The target is ribosomal-protein-L7/L12-serine acetyltransferase.

Target sequence: MFTLKVDNELNLALIEPSFAPKYFDIVSRQRAYLSQWLAWPPHADSEVFFHSFITKSLLDYAEGKSMVCGMIYQGELVGNISFNSINQNLKTAEIGYWLNEDFQGKGIITRCVSKLIDMAFNELGLNKIQISAAVDNQPSRAVCERLGMTLEGIITSSENLNGRIIDHAIYGLIKDNHQ

Starting binder, a 94-residue minibinder: GFDFDRDEDLEELLRRFEEEMEELLERVAREVAKKMLEEGGVGYDDDDDDDFLDALVMALFLDPEFREALAELLRRHMREFQRLFGSSNFDDDN

A model of the two together, with the target as the first chain:
């Protein structure tokens, strides 16, 4: 398995079809937790759902539109982090993530996002990273703030979480401050 | 009805993909590593081995030949998956 090293205990693996059962196991056990800020977990009711997500995501990656990784903590797949979209014309990307509830409080998301930011600026030729978080998702917003990202705005009525309409806080980070 | 042949068909499809993916990764990784060694030339102490492997994986993930070949492999995989599981029994994409 080819992985990008984040540190001695944390690696990123390009998503692959064999992850589908593992993702289904995680999501099946904590569907309510993940559904708090994500729209798809109530509908992710089979390994086929994850197989379809993985294969479509890999096609988008091959075309340069995205890059989706599994987060590997101490040898265990614990979540997902990605460039959800890469805009080559604007030289920007949006980062998204979700994490197994049992692995909260270990700094995993912050470290993996930092790795993707470094990759975006130093390897992909991008000039800006964006993260969108529900305004009430304080843990996700805290990640952005710890990484020195700027709150660029609040977009009202940004997402429908299965009948619950939420607003998003939009955070940006510009490369010229990182060199 | 559903029977054991469907489970075997999926397992064989995934095995075939994994074999083809391994062959692709091996070939392109060898080509990328060769270019990196020719350009860098040196750095074979213990600390540099981990750095070289990290750089190799990064270069592989960004390699246009790898991505193009992966797209072709995925399209074949998806067509076969749809043929086996895209009937009325598997017509949602959940």
């Amino acid at each position: 398995m080819f992985t990008l090293k984040v540190d001695n205990e944390l690696n990123l693996a390009l998503i692959e079809p064999s992850f589908a059962p593992k993702y289904f196991d995680i999501v099946s056990r904590q569907r309510a937790y993940l559904s708090q800020w994500l729209a798809w977990p109530p509908h992710a009711d089979s390994e086929v759902f994850f197989h379809s997500f993985i294969t479509k995501s890999l096609l988008d990656y091959a075309e340069g539109k995205s890059m989706v990784c599994g987060m590997i903590y101490q040898g265990e797949l614990v979540g997902n982090i990605s460039f959800n979209s890469i805009n080559q014309n604007l030289k920007t990307a949006e980062i998204g993530y979700w994490l197994n509830e049992d692995f909260q409080g270990k700094g995993i998301i912050t470290r993996c996002v930092s790795k993707l930011i470094d990759m975006a600026f130093n390897e992909l030729g991008l000039n800006k990273i964006q993260i969108s978080a529900a305004v009430d998702n304080q843990p996700s917003r805290a990640v952005c703030e710890r990484l020195g990202m700027t709150l660029e705005g609040i977009i009202t009525s940004s997402e429908n979480l299965n009948g619950r309409i939420i607003d998003h806080a939009i955070y940006g980070l510009i490369k010229d401050n990182h060199q | 009805g559903f029977d054991f042949d469907r489970d075997e068909d999926l397992e064989e499809l995934l095995r075939r993909f994994e074999e083809e993916m391994e062959e692709l990764l091996e070939r392109v990784a060898r080509e990328v590593a060769k270019k990196m060694l020719e350009e860098g030339g040196v750095g074979y102490d213990d600390d540099d081995d981990d750095d070289f492997l990290d750089a190799l994986v990064m270069a592989l993930f960004l390699d246009p030949e790898f991505r193009e070949a992966l797209a072709e492999l995925l399209r074949r995989h998806m067509r076969e998956f749809q043929r086996l599981f895209g009937s009325s029994n598997f017509d949602d994409d959940n």

Every structure and binding outcome here is computed, and none has been measured.

## Step 1: E26->A

The binder's E26, in helix 1, has no steady contact with the target. Does E26->A help or hurt?

Neither, by the prediction. Alanine makes no steady contact either, so removing the charge probably changes little at the interface. The starting design remains the running best.

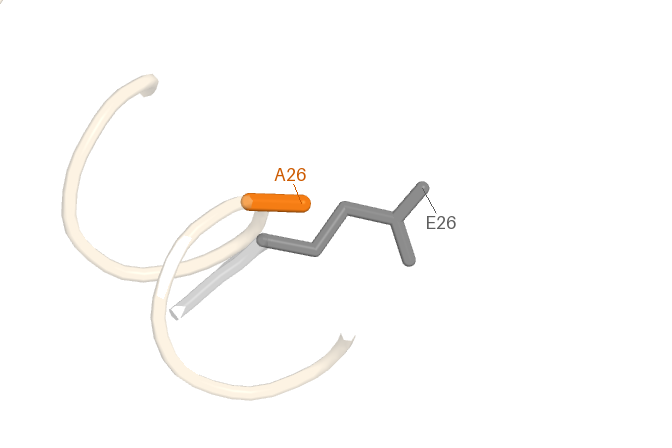
E26->A, with no target residue near enough to draw; close-ups show the old side chain in gray, the new one in orange and target residues in blue. Dashes in these pictures mark polar contacts in a single prediction; a bond that most other predictions lack is treated as absent in the text.

## Step 2: M58->T

In helix 2, the binder's M58 rests against the target's L4, M119 and E123. Would you estimate that M58->T improves, impairs or maintains binding?

It likely impairs it. Threonine keeps only the E123 contact, and the binder's M78 also loses the target's L59. A short, branched side chain seems unable to span the strand and helix that the long, flexible methionine touches together. M58 stays.

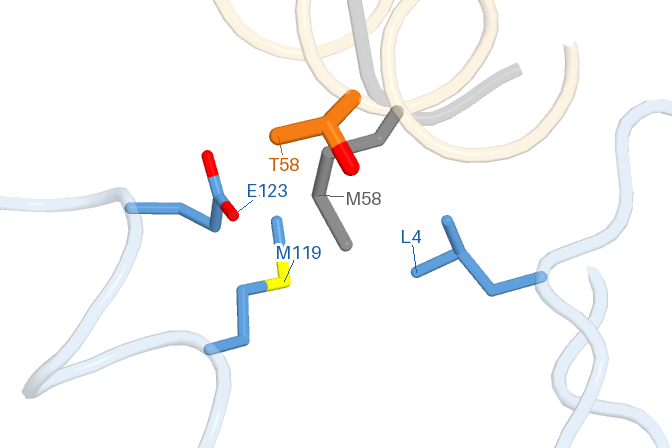
M58->T beside the target's L4, M119 and E123.

## Step 3: F66->D

The binder's F66, in helix 3, lies against the target's L14 and Y61. What happens to binding if we go with F66->D?

It is predicted to get much weaker. Aspartate finds no steady partner, and the binder shifts, trading several contacts for others. A small, charged group is probably a poor replacement for a nonpolar ring against leucine and tyrosine. F66 is kept.

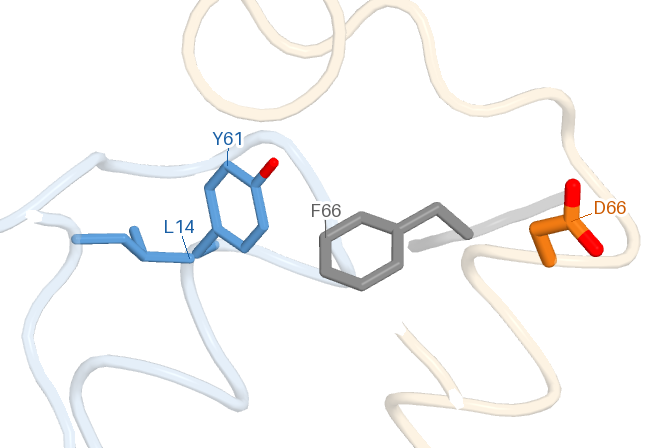
F66->D with the target's L14 and Y61.

## Step 4: H77->Q

Further along helix 3, the binder's H77 forms a hydrogen bond with the target's H51. What does H77->Q do to affinity for the target?

It lowers predicted affinity sharply. Glutamine sits against the target's T55 without making that bond. The pose moves, and the binder's F61 loses the target's F2, L4 and L14. Glutamine can form hydrogen bonds, so histidine's particular geometry may be what counts. The substitution is dropped.

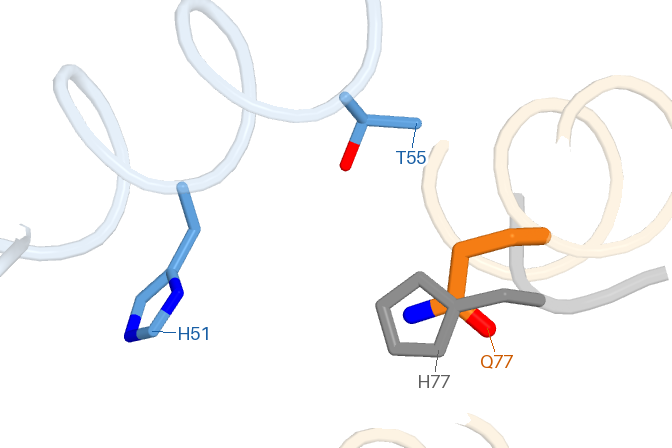
H77->Q near the target's H51 and T55.

## Step 5: H77->L

The binder still has H77 and its hydrogen bond to the target's H51. Does the nonpolar substitution H77->L help or hurt?

It hurts badly in the model. Leucine also settles against the target's T55, and its side chain cannot form hydrogen bonds. Both replacements give up the link to H51, which suggests that touching T55 is little compensation. H77 stays.

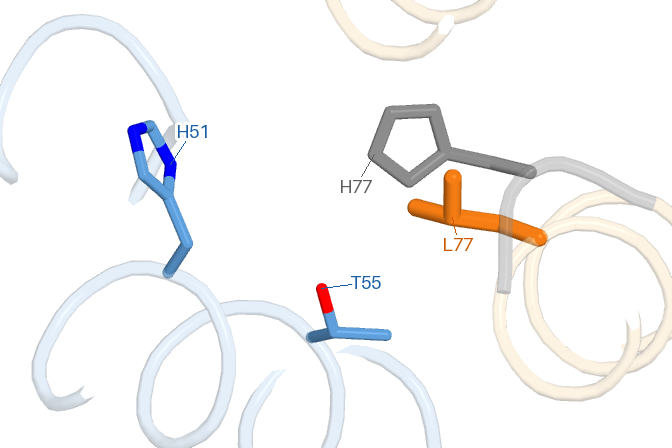
H77->L near the target's H51 and T55.

## Step 6: L74->Q

The binder's L74, in helix 3, nestles against T55, L58 and L59 on a target helix. Is L74->Q likely to improve, impair or maintain binding?

It likely impairs it, even though glutamine keeps all three contacts and adds a hydrogen bond to T55. Placing a polar amide against two leucines may cost more, in shedding its water, than one bond repays. L74 is retained.

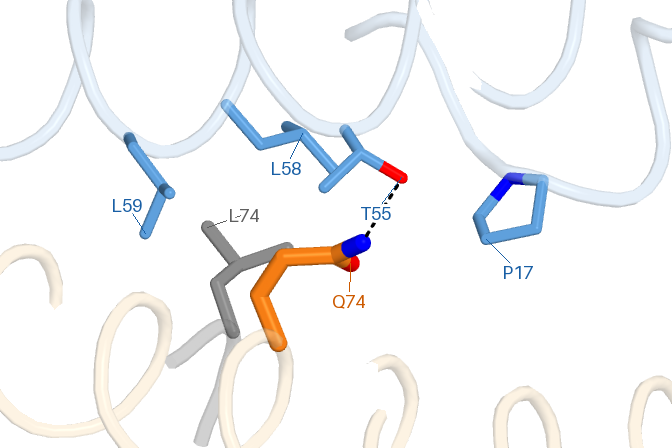
L74->Q among the target's P17, T55, L58 and L59.

## Step 7: R67->W

Near the start of helix 3, the binder's R67 leans on the target's Y61 and A62. What happens to binding with R67->W?

Predicted binding falls steeply, and the model cannot place the binder with confidence. That leaves no reliable new contacts to interpret, so the cause is uncertain. The running best keeps R67.

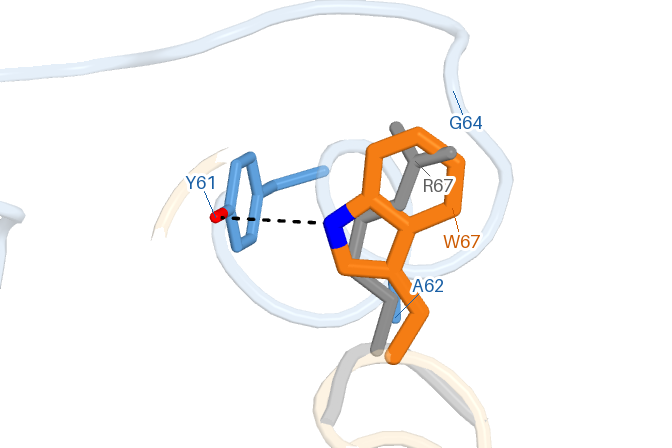
R67->W with the target's Y61, A62 and G64.

## Step 8: F81->H

The binder's F81, late in helix 3, contacts the target's V48 and H51. What does F81->H do to affinity?

It lowers the computed affinity a great deal. Histidine only grazes the target's V48 and S52, and the binder's F61 loses the target's F2. The smaller, more polar ring probably covers this patch less well than phenylalanine does. F81 stays.

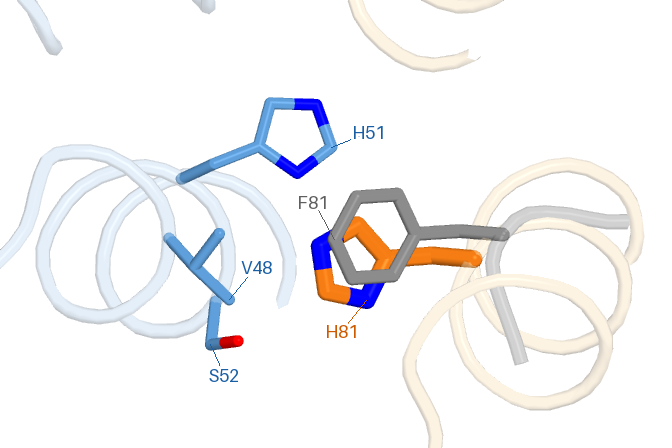
F81->H beside the target's V48, H51 and S52.

## Step 9: F61->L

In helix 2, the binder's F61 touches the target's F2, L4, L14 and M67, and has a backbone hydrogen bond with the target's Y61. Does F61->L help or hurt?

Neither, as modelled. Leucine keeps F2, L4, L14 and the hydrogen bond, and exchanges M67 for packing against Y61. This well-connected position appears to need nonpolar bulk but not necessarily a ring. With no clear gain, F61 remains.

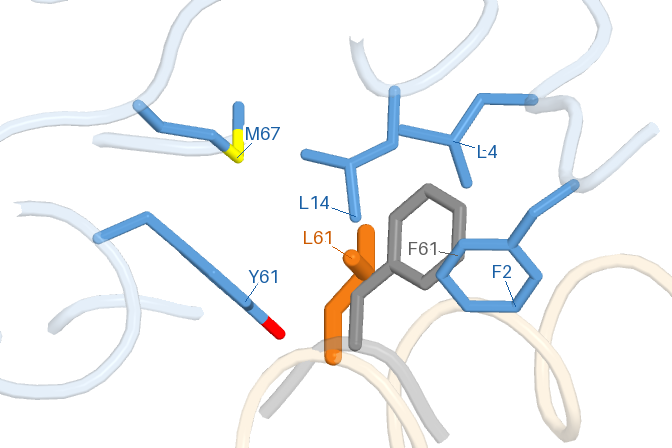
F61->L among the target's F2, L4, L14, Y61 and M67.

## Step 10: R67->M

Back in helix 3, the binder's R67 lies along the target's Y61 and A62. Would you expect R67->M to improve, impair or maintain binding?

It likely impairs it severely, and again no trustworthy pose emerges. A slim, flexible side chain fares as poorly as tryptophan, so bulk alone is an unlikely cause. Both remove arginine's charged tip, which may matter, though its contacts don't show why. R67 is kept.

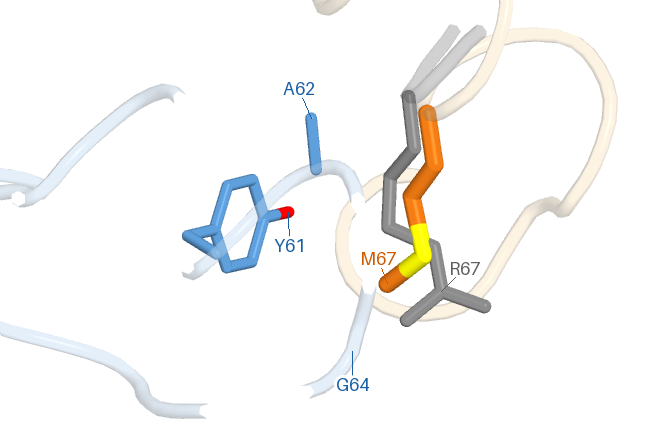
R67->M with the target's Y61, A62 and G64.

## Step 11: N94->I

The binder's last residue, N94, sits in a loop and just brushes the target's F49. What happens to binding if we choose N94->I?

Nothing much; the prediction is roughly unchanged. Isoleucine now lies against the target's W40 and F53, suitable partners for a nonpolar side chain. Contacts made by a presumably mobile tail may simply be worth little. The substitution is not carried forward.

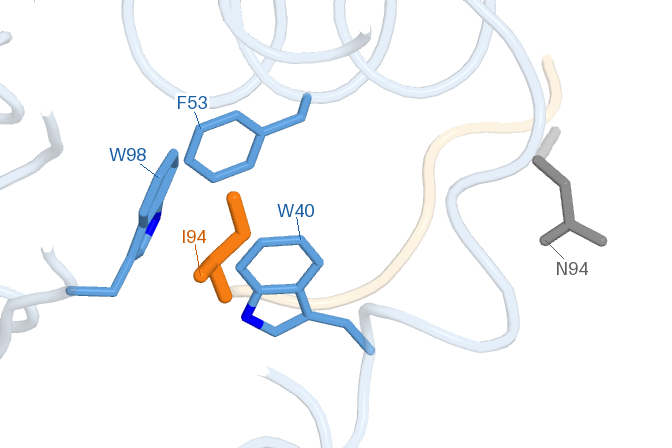
N94->I, with the old binder laid onto the new pose, near the target's W40, F53 and W98.

## Step 12: L25->Q

In helix 1, the binder's L25 rests on F2, in a loop at the start of the target chain. What does L25->Q do to affinity for the target?

It raises predicted affinity. Glutamine still rests on F2, so the contacts don't explain the gain. Perhaps the position is partly exposed, letting the side chain's carbons touch the ring while its amide stays in water. The design with Q25 becomes the running best.

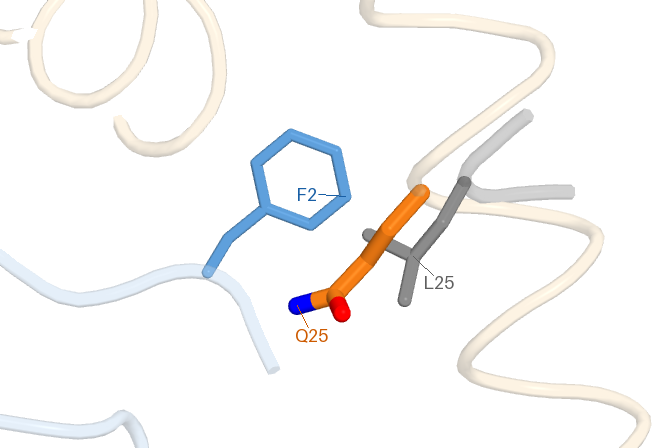
L25->Q next to the target's F2.

## Step 13: F66->H

The running best, now carrying Q25, still has F66 against the target's L14 and Y61. Does F66->H help or hurt?

It is predicted to hurt. Histidine holds no steady contact. A few contacts appear elsewhere, but the binder's A29 and F61 lose the target's F2, and its M58 loses the target's L4. Together with the aspartate result, this suggests the patch prefers a nonpolar partner and that a ring alone is not enough. F66 stays.

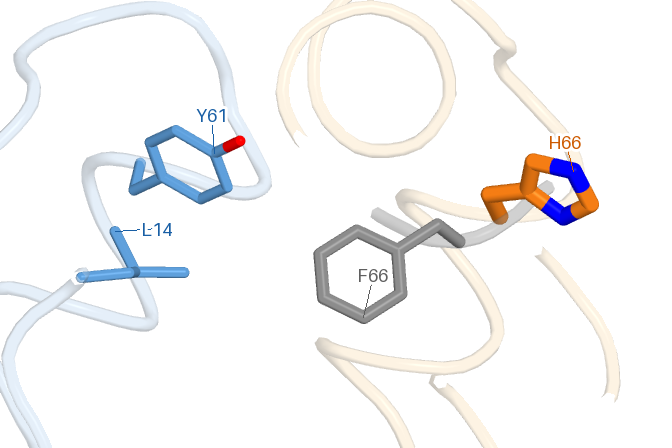
F66->H with the target's L14 and Y61.

## Step 14: M21->F

The binder's M21, in helix 1, makes no steady contact with the target. Is M21->F likely to improve, impair or maintain binding?

It likely improves it. Phenylalanine reaches the target's E16, P17 and L58, and its broad, rigid ring probably covers surface that methionine left unused.

The surroundings adjust too. The binder's E18 now sits against the target's P17 and S18 and is no longer close to the like charge of the target's E16. The binder's L14 moves from the target's P17 to H51, which the binder's F81 stops touching. F21 joins Q25 in the running best.

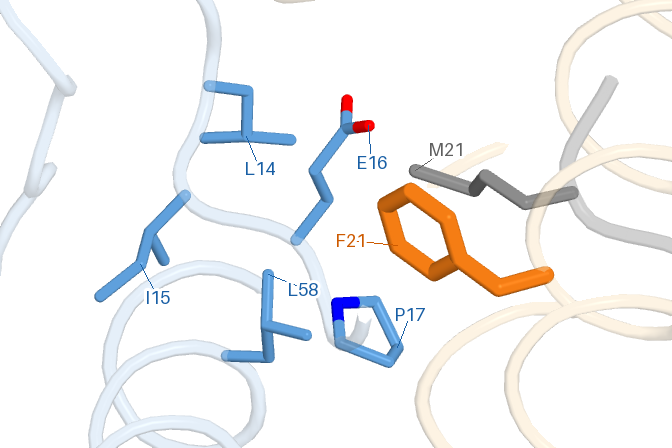
M21->F among the target's L14, I15, E16, P17 and L58.

## Step 15: V57->T

The binder's V57, in helix 2, lies across the target's F2, T3 and L4. What happens to binding if we go with V57->T?

It stays about the same in the prediction. Threonine, similar in shape to valine, keeps all three contacts and adds a hydrogen bond to the backbone of T3. Two salt bridges disappear, from the binder's D50 and D54 to the target's K5 and K115 respectively, so gains and losses may cancel. V57 remains.

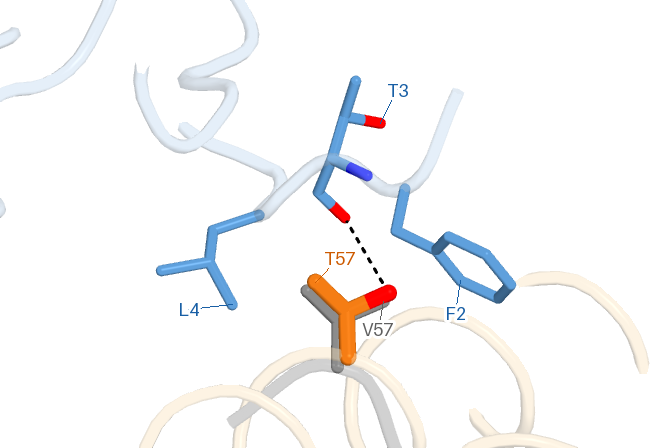
V57->T against the target's F2, T3 and L4.

## Step 16: A71->K

In helix 3, the binder's A71 is only in slight contact with the target's L59 and A62. What does A71->K do to affinity?

It leaves the modelled affinity essentially unchanged. Lysine reaches the target's A62 and E63 but forms no salt bridge with the glutamate. There seems to be room for a long side chain here, with little reward. A71 is kept.

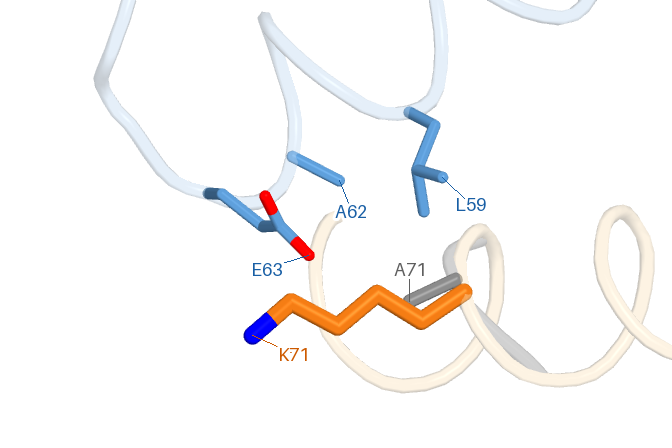
A71->K near the target's L59, A62 and E63.

## Step 17: F17->Y

The binder's F17, in helix 1, sits against the target's P17. Does F17->Y help or hurt?

Neither, according to the model. Tyrosine preserves the contact with proline and adds a hydrogen bond to the target's T55. That bond may do little more than replace one the hydroxyl would make with water. The running best keeps F17.

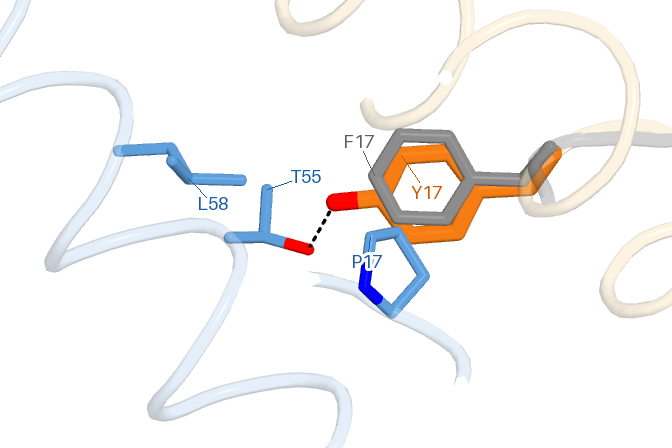
F17->Y with the target's P17, T55 and L58.

## Step 18: D50->K

In helix 2, the binder's D50 forms a salt bridge with the target's K5. Would you estimate that D50->K improves, impairs or maintains binding?

It likely maintains it. Lysine puts a like charge near K5, and the bridge from the binder's D54 to the target's K115 also goes, while the binder's F81 regains the target's H51. These charge pairs may contribute little, perhaps because water screens them. D50 stays.

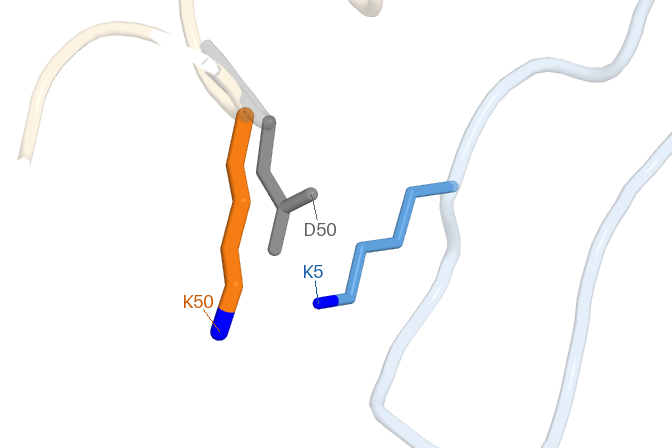
D50->K beside the target's K5.

## What this target wants

The best design overall carries L25->Q + M21->F. It is predicted to bind better than the starting design, and its interface is modelled with confidence.

Final sequence: GFDFDRDEDLEELLRRFEEEFEELQERVAREVAKKMLEEGGVGYDDDDDDDFLDALVMALFLDPEFREALAELLRRHMREFQRLFGSSNFDDDN

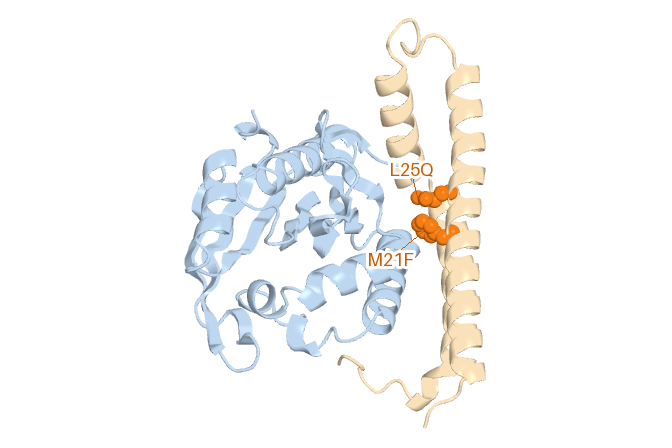
The whole final complex, with the target in pale blue, the binder in pale orange and the side chains that differ from the start as orange spheres.

The predictions favor a mostly nonpolar interface. On the binder, that means a long side chain like M58 across the target's L4 and M119, phenylalanine or leucine at position 61 against the target's F2, L4 and L14, F66 against the target's L14 and Y61, and L74 against the target's L58 and L59. In binder helix 1, they favor phenylalanine at position 21, reaching the target's P17 and L58, and glutamine over leucine at position 25, beside the target's F2.

They also favor keeping the binder's R67, H77 and F81, since every replacement tried brings a large predicted loss. Those comparisons were made on the starting design, however, and H77 and F81 are not among the final model's steady contacts, so their role there is less certain.

The changes to avoid are shorter or more polar side chains at binder positions 58, 66, 74 and 81. Extra hydrogen bonds from positions 17 and 57, added contacts at 71 and 94, and the sign of the charge at 50 make little predicted difference. The models favor covering this target's nonpolar patches with side chains that fit them.